The target is the 30S ribosome-binding factor RbfA from Actinomycetota, possibly a single domain of it.

Target sequence: MASSRMRRVDEAIREVAADTITKQIKDPRVGFVTVTDVQTTPDLSSARVHVSIFAAPSGPDECLEALNSAHGVVQRELARQLRMKRTPTVEFVIDTTPATAARLEEILEQVDLLDEADPE

Starting nanobody, numbered sequentially along the chain: QVQLVESGGGSVQAGGSLRLSCAASGNTDRIYAMGWFRQAPGKEREGVAALNLLSDSTYYADSVKGRFTVSLDNAKNTVYLQMNSLKPEDTALYYCAASNKIIKDGFLSPSKYNYWGQGTQVTVSA

The two are predicted to dock like this:
Amino acid sequence: MASSRMRRVDEAIREVAADTITKQIKDPRVGFVTVTDVQTTPDLSSARVHVSIFAAPSGPDECLEALNSAHGVVQRELARQLRMKRTPTVEFVIDTTPATAARLEEILEQVDLLDEADPE
Amino acid sequence: QVQLVESGGGSVQAGGSLRLSCAASGNTDRIYAMGWFRQAPGKEREGVAALNLLSDSTYYADSVKGRFTVSLDNAKNTVYLQMNSLKPEDTALYYCAASNKIIKDGFLSPSKYNYWGQGTQVTVSA
């Protein structure tokens, strides 16, 4: 069971990872990516970041490879923003649950709303 | 969504001690920092002590270092401010605050916090 502290850490990592993927990872293999879950070890040594991938130009496996090859970008942002005692090693894994398709449709709606709401 | 309730304020003679409590309720999983702020009559609200809930780092105003200690009880979602060696200039309305934004620096800046309690009065007589 995740502690209150660990749930807070997981949520912070989810937020930073999602933003970093959207704004800083420029690899053309990356499609629409949603972070669906984060599981961080209590000692902060590692974080498993579950993603749902849609509309990747060369398929979800190539997108995942691109994300994992760019883990250093995500880890630098985690260190910069969270100021924790350790920066976990990040590994991206695909979330293949049946709810993924419904969630992905919801996210496409959110992307449209974010663009309209962002004054910059 | 998040409610903060302060308690423990009161009157004490200089040199005395008080312990303030701030109970947080609601959706607290996205609260990344909590802090104590104070406002004396005719002055601006100022940061007193803060806790980074991600790193457990603590931050103190220079005027209270060594006298005040901030701490967290995760089981109760309660932040405490232990105030020792109190001085008349510590007299103020003390507020608990929380942030649902990740703070990188400026943990004692009121502008970084978006949830606020109603405040509890601390009065230190000479």
């Amino acid at each position: 069971m995740a502690s209150s502290r660990m749930r807070r850490v997981d949520e912070a990592i989810r937020e930073v990872a999602a933003d970093t993927i959207t704004k800083q990872i420029k690899d053309p293999r990356v499609g629409f990516v949603t972070v669906t879950d984060v599981q961080t070890t209590p000692d902060l040594s590692s974080a498993r970041v579950h993603v749902s991938i849609f509309a990747a130009p060369s398929g979800p496996d190539e997108c995942l490879e691109a994300l994992n090859s760019a883990h250093g970008v995500v880890q630098r942002e985690l260190a910069r923003q969270l100021r924790m005692k350790r920066t976990p090693t990040v590994e991206f894994v695909i979330d293949t649950t049946p709810a993924t398709a419904a969630r992905l449709e919801e996210i496409l709606e959110q992307v449209d709303l974010l663009d309209e709401a962002d004054p910059e | 969504q998040v409610q903060l309730v302060e308690s423990g304020g009161g009157s004490v003679q200089a040199g005395g001690s008080l312990r303030l409590s701030c109970a947080a309720s609601g959706n607290t999983d996205r609260i990344y920092a909590m802090g104590w702020f104070r406002q004396a009559p005719g002055k601006e609200r100022e940061g007193v002590a803060a806790l980074n809930l991600l790193s457990d780092s603590t931050y103190y105003a220079d005027s209270v270092k060594g006298r005040f200690t901030v701490s967290l009880d995760n089981a109760k979602n309660t932040v405490y401010l232990q105030m020792n060696s109190l001085k008349p200039e510590d007299t103020a309305l003390y507020y608990c605050a929380a942030s649902n934004k990740i703070i990188k620096d400026g943990f004692l800046s009121p502008s970084k916090y978006n949830y606020w309690g109603q405040g509890t009065q601390v009065t230190v007589s000479a």

All structures and binding outcomes here are computed predictions, and none has been measured in an experiment.

Q: What happens when the nanobody takes three mutations: arginine 30 to serine, serine 55 to valine and lysine 104 to arginine? Arg30 in CDR1 forms a salt bridge with target Glu11 but lies near the like-charged Arg14. Ser55 in CDR2 grazes target Arg83 and Met84, and Lys104 in CDR3 rests on target Gln81, near Arg80.

A: Computed binding falls sharply against the starting design, which remains the baseline. The mutant has no reliable placement on the target. Losing the salt bridge may matter, but the three mutations cannot be judged separately.

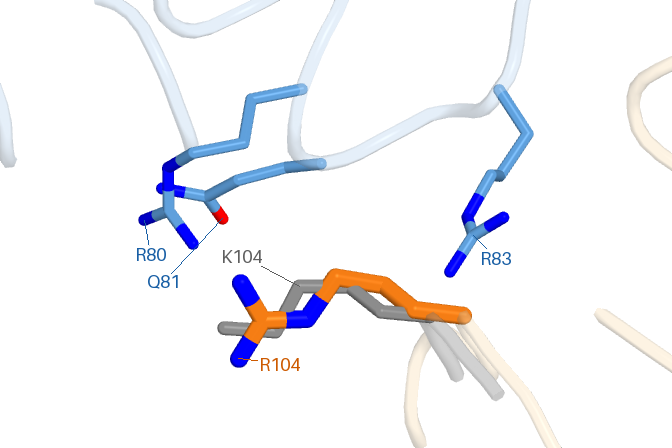
Lysine 104 to arginine near target Arg80, Gln81 and Arg83, with the old side chain in gray, the new one in orange and target residues in blue. Only one of the repeated predictions is pictured each time, with dashes for its possible hydrogen bonds; the text follows the consensus of the predictions, so the two can differ.

Q: What does leucine 54 to alanine do? This CDR2 leucine lies against Arg8, Val9 and Ala12 on a target helix.

A: It is predicted to be very damaging, and the baseline stays. No convincing complex emerges, probably because alanine is too short to cover this nonpolar patch.

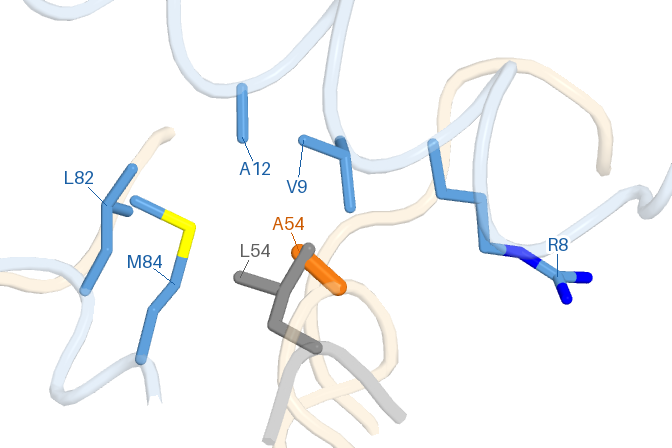
Leucine 54 to alanine, with target Arg8, Val9, Ala12, Leu82 and Met84.

Q: How does isoleucine 31 to leucine fare? Ile31, in CDR1, hydrogen bonds to target Arg8 through its backbone.

A: The mutation is predicted to diminish binding and is not kept. Leu31 makes the same backbone bond, so the contacts do not explain the loss.

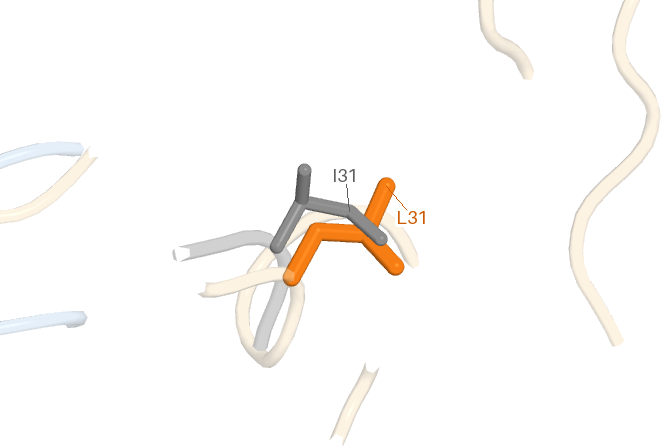
Isoleucine 31 to leucine, with no target residue near enough to be drawn.

Q: What about tyrosine 32 to glycine? The CDR1 tyrosine rests on target Arg8 and Ala12.

A: Computed binding goes far down, so Tyr32 stays. The mutant finds no dependable position on the target. Glycine removes the ring's whole packing surface and may also loosen the loop.

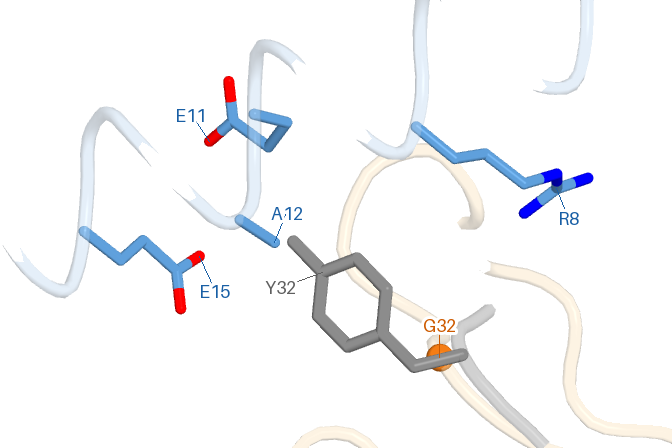
Tyrosine 32 to glycine, with target Arg8, Glu11, Ala12 and Glu15.

Q: What follows from aspartate 56 to glutamate? Asp56, in CDR2, only brushes target Arg5.

A: This is predicted to boost binding, and the mutant becomes the baseline. Glu56 forms a salt bridge with Arg5. The charge is unchanged, so the extra methylene probably supplies the reach that aspartate lacks.

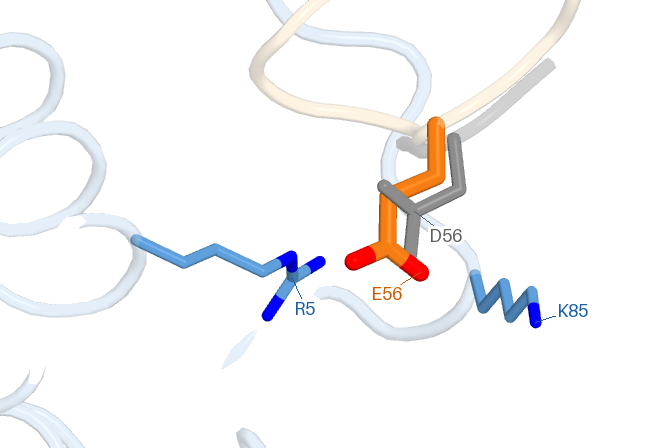
Aspartate 56 to glutamate, with target Arg5 and Lys85.

Q: How does the design respond to asparagine 52 to glycine? This CDR2 residue has only a glancing contact with target Leu82.

A: The mutation is predicted to be tolerated, with about the same binding, and the baseline keeps Asn52. Gly52 has no lasting target contact, while the backbone of nanobody Thr28 gains a hydrogen bond to target Arg8. The asparagine seems to contribute little.

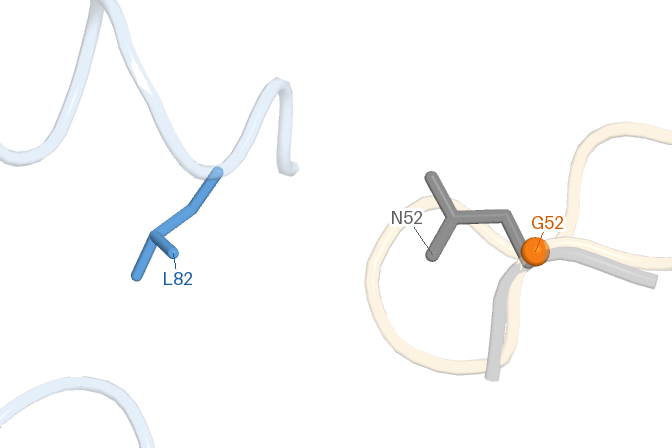
Asparagine 52 to glycine, with target Leu82.

Q: What is the effect of arginine 30 to aspartate? Arg30 lies against target Glu11 and pairs with its charge.

A: Predicted binding drops steeply, and Arg30 is retained. No trustworthy binding arrangement appears. The mutation replaces a salt bridge with an acid near target Glu11 and Glu15, which probably repel it.

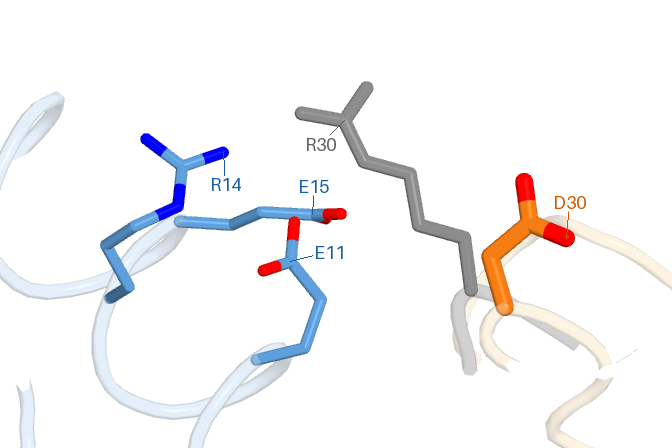
Arginine 30 to aspartate, with target Glu11, Arg14 and Glu15.

Q: And leucine 54 to glycine? In this baseline, Leu54 still covers target Arg8, Val9 and Ala12.

A: The mutation is predicted to diminish binding greatly and is dropped. As with alanine, the complex is left uncertain, which suggests that this patch needs a sizeable nonpolar side chain.

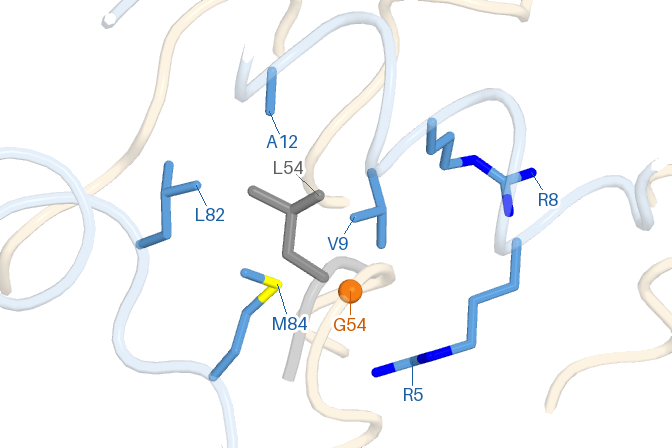
Leucine 54 to glycine, overlaid on the baseline's pose, with target Arg5, Arg8, Val9, Ala12, Leu82 and Met84.

Q: What comes of glutamate 56 to tryptophan? Glu56 holds the salt bridge to target Arg5.

A: Computed binding goes down, so the glutamate remains. Trp56 lies against Arg5, as aromatic rings often do with arginine, but that contact apparently counts for less than a charge pair.

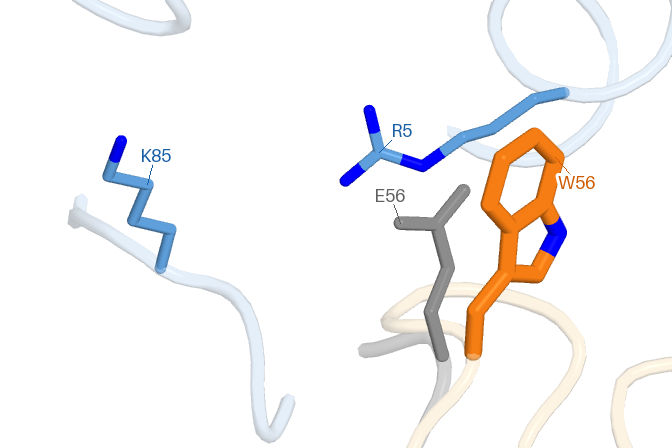
Glutamate 56 to tryptophan, with target Arg5 and Lys85.

Q: How does a mutant with aspartate 29 to glutamine, tyrosine 32 to asparagine and isoleucine 102 to histidine behave? Asp29 in CDR1 forms a salt bridge with target Arg7. Tyr32 contacts target Ala12 and hydrogen bonds to Glu15, and Ile102 in CDR3 sits on target Ala12 and Leu82.

A: The combination is predicted to be highly damaging, and the baseline holds. Gln29 and Asn32 merely skim target Arg8 and Ala12, respectively, and Glu56 loses its salt bridge. His102 keeps the old contacts, adds target Val16 and hydrogen bonds to Glu15. Nanobody Asn52 and Lys104 gain hydrogen bonds to the target backbone, and Asp105 pairs with target Arg83. These gains apparently fail to offset the losses along the helix, though no single mutation can be blamed.

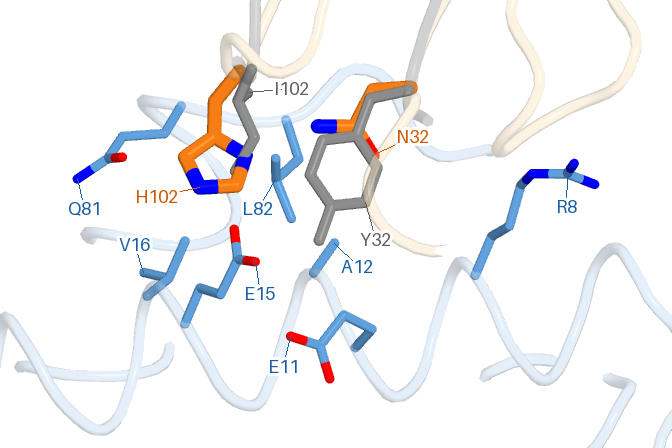
Isoleucine 102 to histidine and tyrosine 32 to asparagine, with target Arg8, Ala12, Glu15, Val16 and Leu82.

Q: What does isoleucine 102 to valine do? Ile102 spans target Ala12 and Leu82, which lie on different helices.

A: Computed binding falls a long way, and Ile102 stays. The mutant cannot be placed with confidence. Valine is only one carbon smaller, so the position may depend on a close fit between the helices.

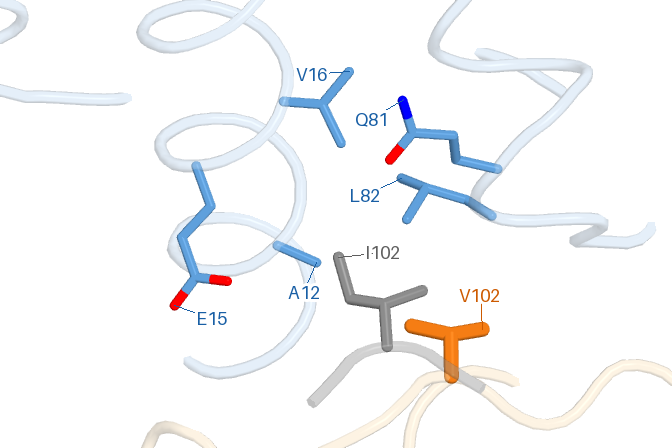
Isoleucine 102 to valine, with target Ala12, Glu15, Val16, Gln81 and Leu82.

Q: What about lysine 104 to isoleucine? Lys104 rests on target Gln81, with its positive charge close to that of Arg80.

A: This is predicted to be advantageous, and it is carried into the baseline. Ile104 keeps the Gln81 contact, and nanobody Ser55 settles against target Arg83. Relief of the charge repulsion is the likely benefit.

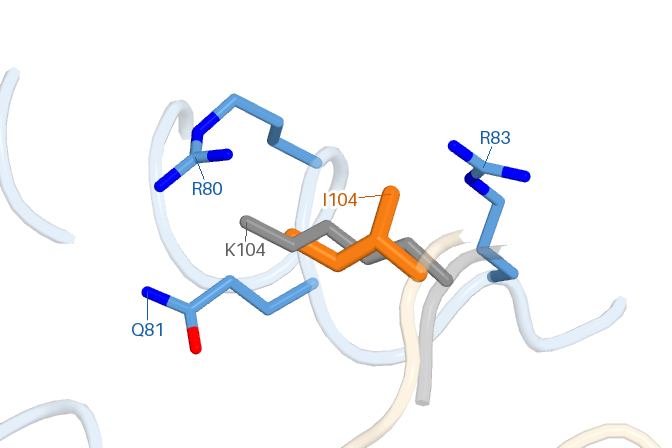
Lysine 104 to isoleucine, with target Arg80, Gln81 and Arg83.

Q: What happens with serine 55 to threonine, glutamate 56 to glutamine and isoleucine 102 to valine together? Ser55 contacts target Arg83, Glu56 pairs with target Arg5, and Ile102 now lies on target Ala12 and Gln81.

A: The set is predicted to diminish binding severely and is discarded. No reliable complex is found. Val102 was already costly alone, and glutamine cannot form the salt bridge, so either could contribute. The effect of Thr55 is unknown.

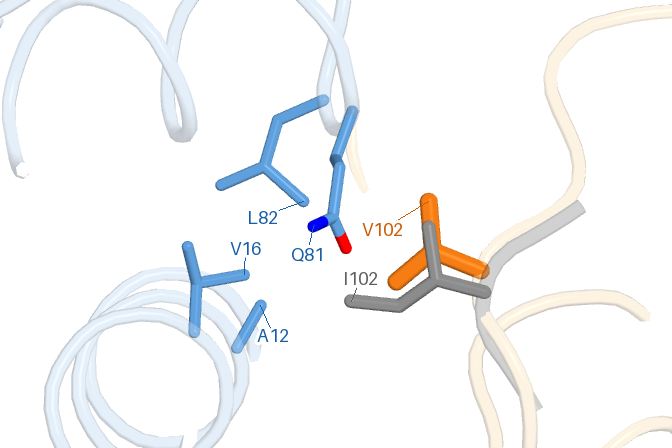
Isoleucine 102 to valine, with target Ala12, Val16, Gln81 and Leu82.

Q: How does serine 55 to tryptophan fare? The serine sits against Arg83, in a target loop.

A: Computed binding goes down sharply, leaving the baseline as it is. Trp55 reaches target Val9, Leu44 and Met84 and hydrogen bonds to the backbone of Leu82, while nanobody Ile104 picks up target Arg83. However, Glu56 loses its salt bridge, Tyr32 leaves Arg8 and Ile102 leaves Gln81. The bulky ring seems to make its own contacts by displacing more useful ones.

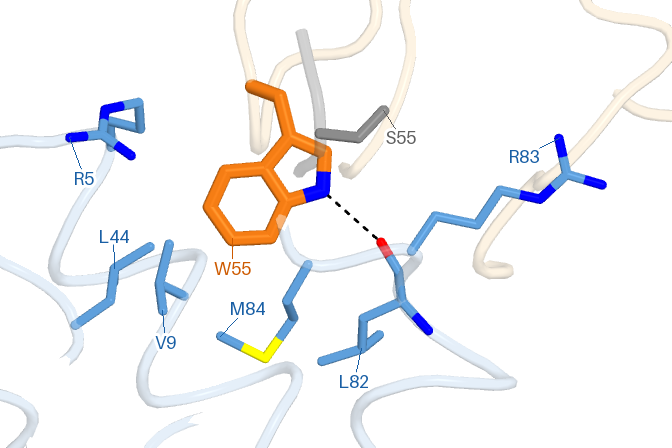
Serine 55 to tryptophan, with target Arg5, Val9, Leu44, Leu82, Arg83 and Met84.

Q: What is the effect of tyrosine 32 to leucine? Tyr32 covers target Arg8, Ala12 and Glu15, and hydrogen bonds to Glu15.

A: It is predicted to be strongly damaging and is not adopted. The nanobody's placement becomes uncertain. Leucine is nonpolar but has neither a flat ring nor a hydrogen-bonding group, so hydrophobicity alone appears insufficient here.

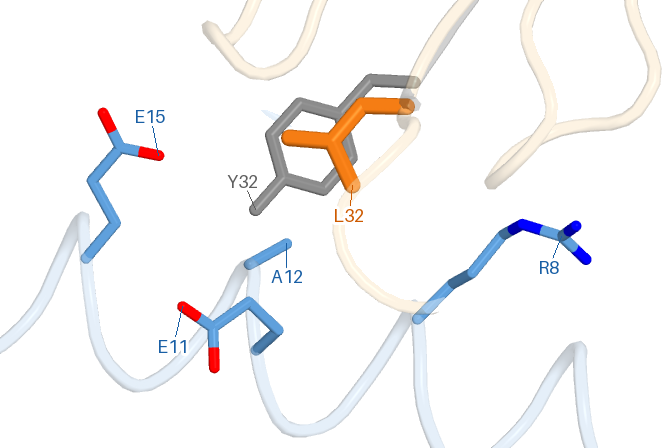
Tyrosine 32 to leucine, with target Arg8, Glu11, Ala12 and Glu15.

Q: What follows from tyrosine 32 to tryptophan, asparagine 52 to aspartate and leucine 54 to isoleucine? Tyr32 has the contacts just described, and Asn52 grazes target Leu82. Leu54 covers target Arg8, Val9 and Ala12, with a backbone hydrogen bond to Arg5.

A: Computed binding goes up, and all three mutations join the baseline. Trp32 spreads over target Arg8, Glu11, Ala12 and Glu15, and its hydrogen bond goes to the backbone of Arg8. Ile54 keeps the Arg5 bond and lies on Ala12, Leu82 and Met84, while Asp52 still only brushes Leu82. Nanobody Asn77 gains a hydrogen bond to target Arg8 and Ile102 reaches Glu15, though Ser55 comes away from Arg83. Broader packing across both helices is a plausible cause, but the credit cannot be divided.

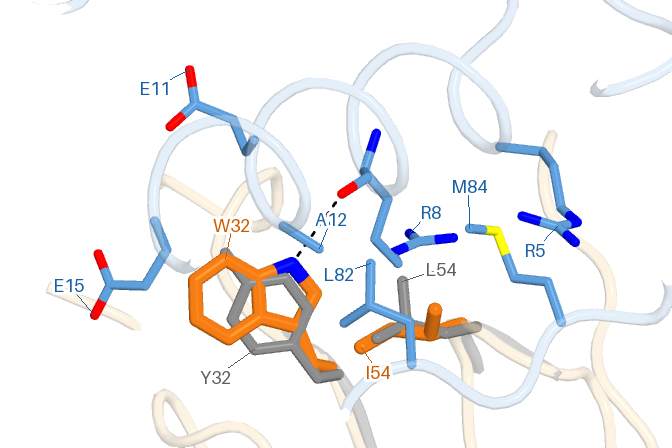
Leucine 54 to isoleucine and tyrosine 32 to tryptophan, with target Arg8, Glu11, Ala12, Glu15, Leu82 and Met84.

Q: What about aspartate 29 to glutamate, isoleucine 31 to tyrosine and isoleucine 54 to methionine? Asp29 pairs with target Arg7, and Ile31 skims target Arg8. Ile54 lies on target Ala12, Leu82 and Met84, with its backbone bonded to Arg5.

A: A large fall in binding is predicted, and the baseline is unchanged. The mutant has no well-defined position on the target. A longer acid, a bulkier ring or a more flexible methionine might each disturb the fit, but the cause is unresolved.

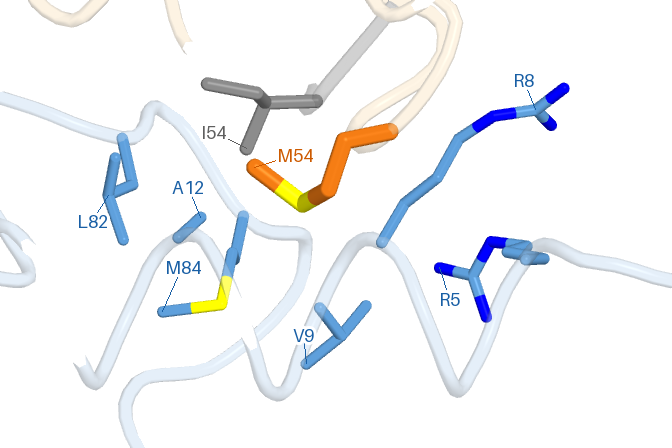
Isoleucine 54 to methionine, with target Arg5, Arg8, Val9, Ala12, Leu82 and Met84.

Q: How does a mutant with tryptophan 32 to arginine, tyrosine 59 to glutamate and isoleucine 103 to valine do? Trp32 covers the target helix from Arg8 to Glu15. Tyr59 in CDR2 grazes target Arg83, and Ile103 in CDR3 grazes both that residue and Gln81.

A: These mutations are predicted to be very damaging together, and none is kept. Arg32 touches Ala12 and forms a salt bridge with Glu15, Glu59 makes no lasting contact, and the backbone of Val103 bonds to Arg83. Nanobody Ile54 gains target Arg8, but Ile102 loses Ala12 and Glu15. The new salt bridge may be poor compensation for the ring's packing, although the other mutations could share the blame.

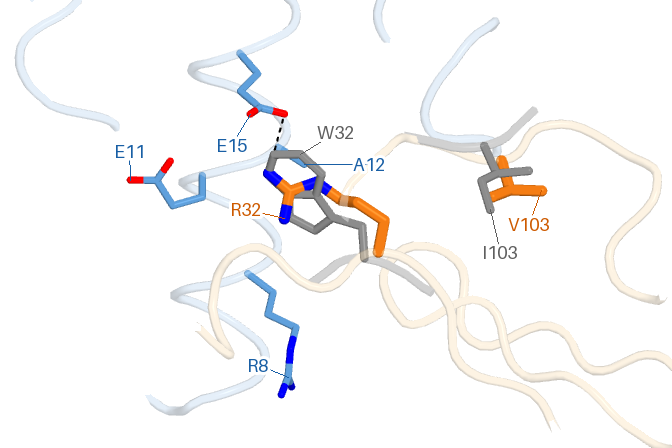
Tryptophan 32 to arginine and isoleucine 103 to valine, with target Arg8, Glu11, Ala12 and Glu15.

The best design overall carries tyrosine 32 to tryptophan, asparagine 52 to aspartate, leucine 54 to isoleucine, aspartate 56 to glutamate and lysine 104 to isoleucine. It is predicted to bind far better than the starting nanobody, with a confidently modelled interface.

Final sequence: QVQLVESGGGSVQAGGSLRLSCAASGNTDRIWAMGWFRQAPGKEREGVAALDLISESTYYADSVKGRFTVSLDNAKNTVYLQMNSLKPEDTALYYCAASNKIIIDGFLSPSKYNYWGQGTQVTVSA

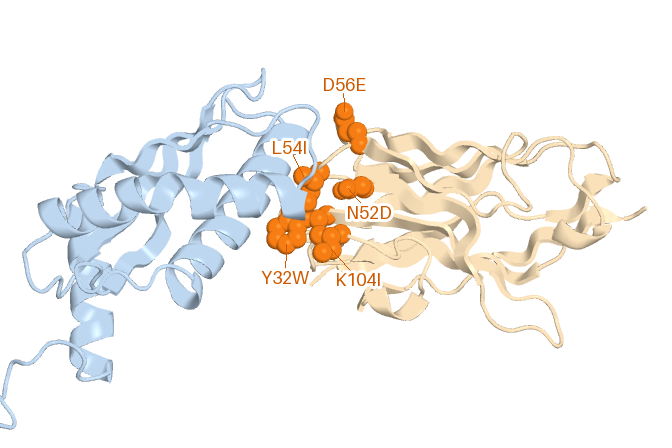
The whole final complex, with the target in pale blue, the nanobody in pale orange and the side chains that differ from the start as orange spheres.

The predictions favor a binder with close packing around target Ala12 and Leu82. That means a large aromatic at nanobody position 32, leucine or isoleucine at 54, and isoleucine at 102. Around this core they favor complementary charges: Asp29 for target Arg7, Arg30 for target Glu11 and Glu15, and Glu56 for target Arg5. An uncharged Ile104 suits the spot beside target Arg80 and Gln81. Target Arg8 is also held by nanobody Leu53 and the framework residues Asn74 and Asn77, although these were never varied.

The predictions argue against shrinking the side chains at 32, 54 or 102, reversing the charge at 30, or replacing Ile31 with leucine. They also disfavor a positive charge next to target Arg80, and tryptophan at 55 or 56, where the ring's contacts come at the cost of the Arg5 salt bridge.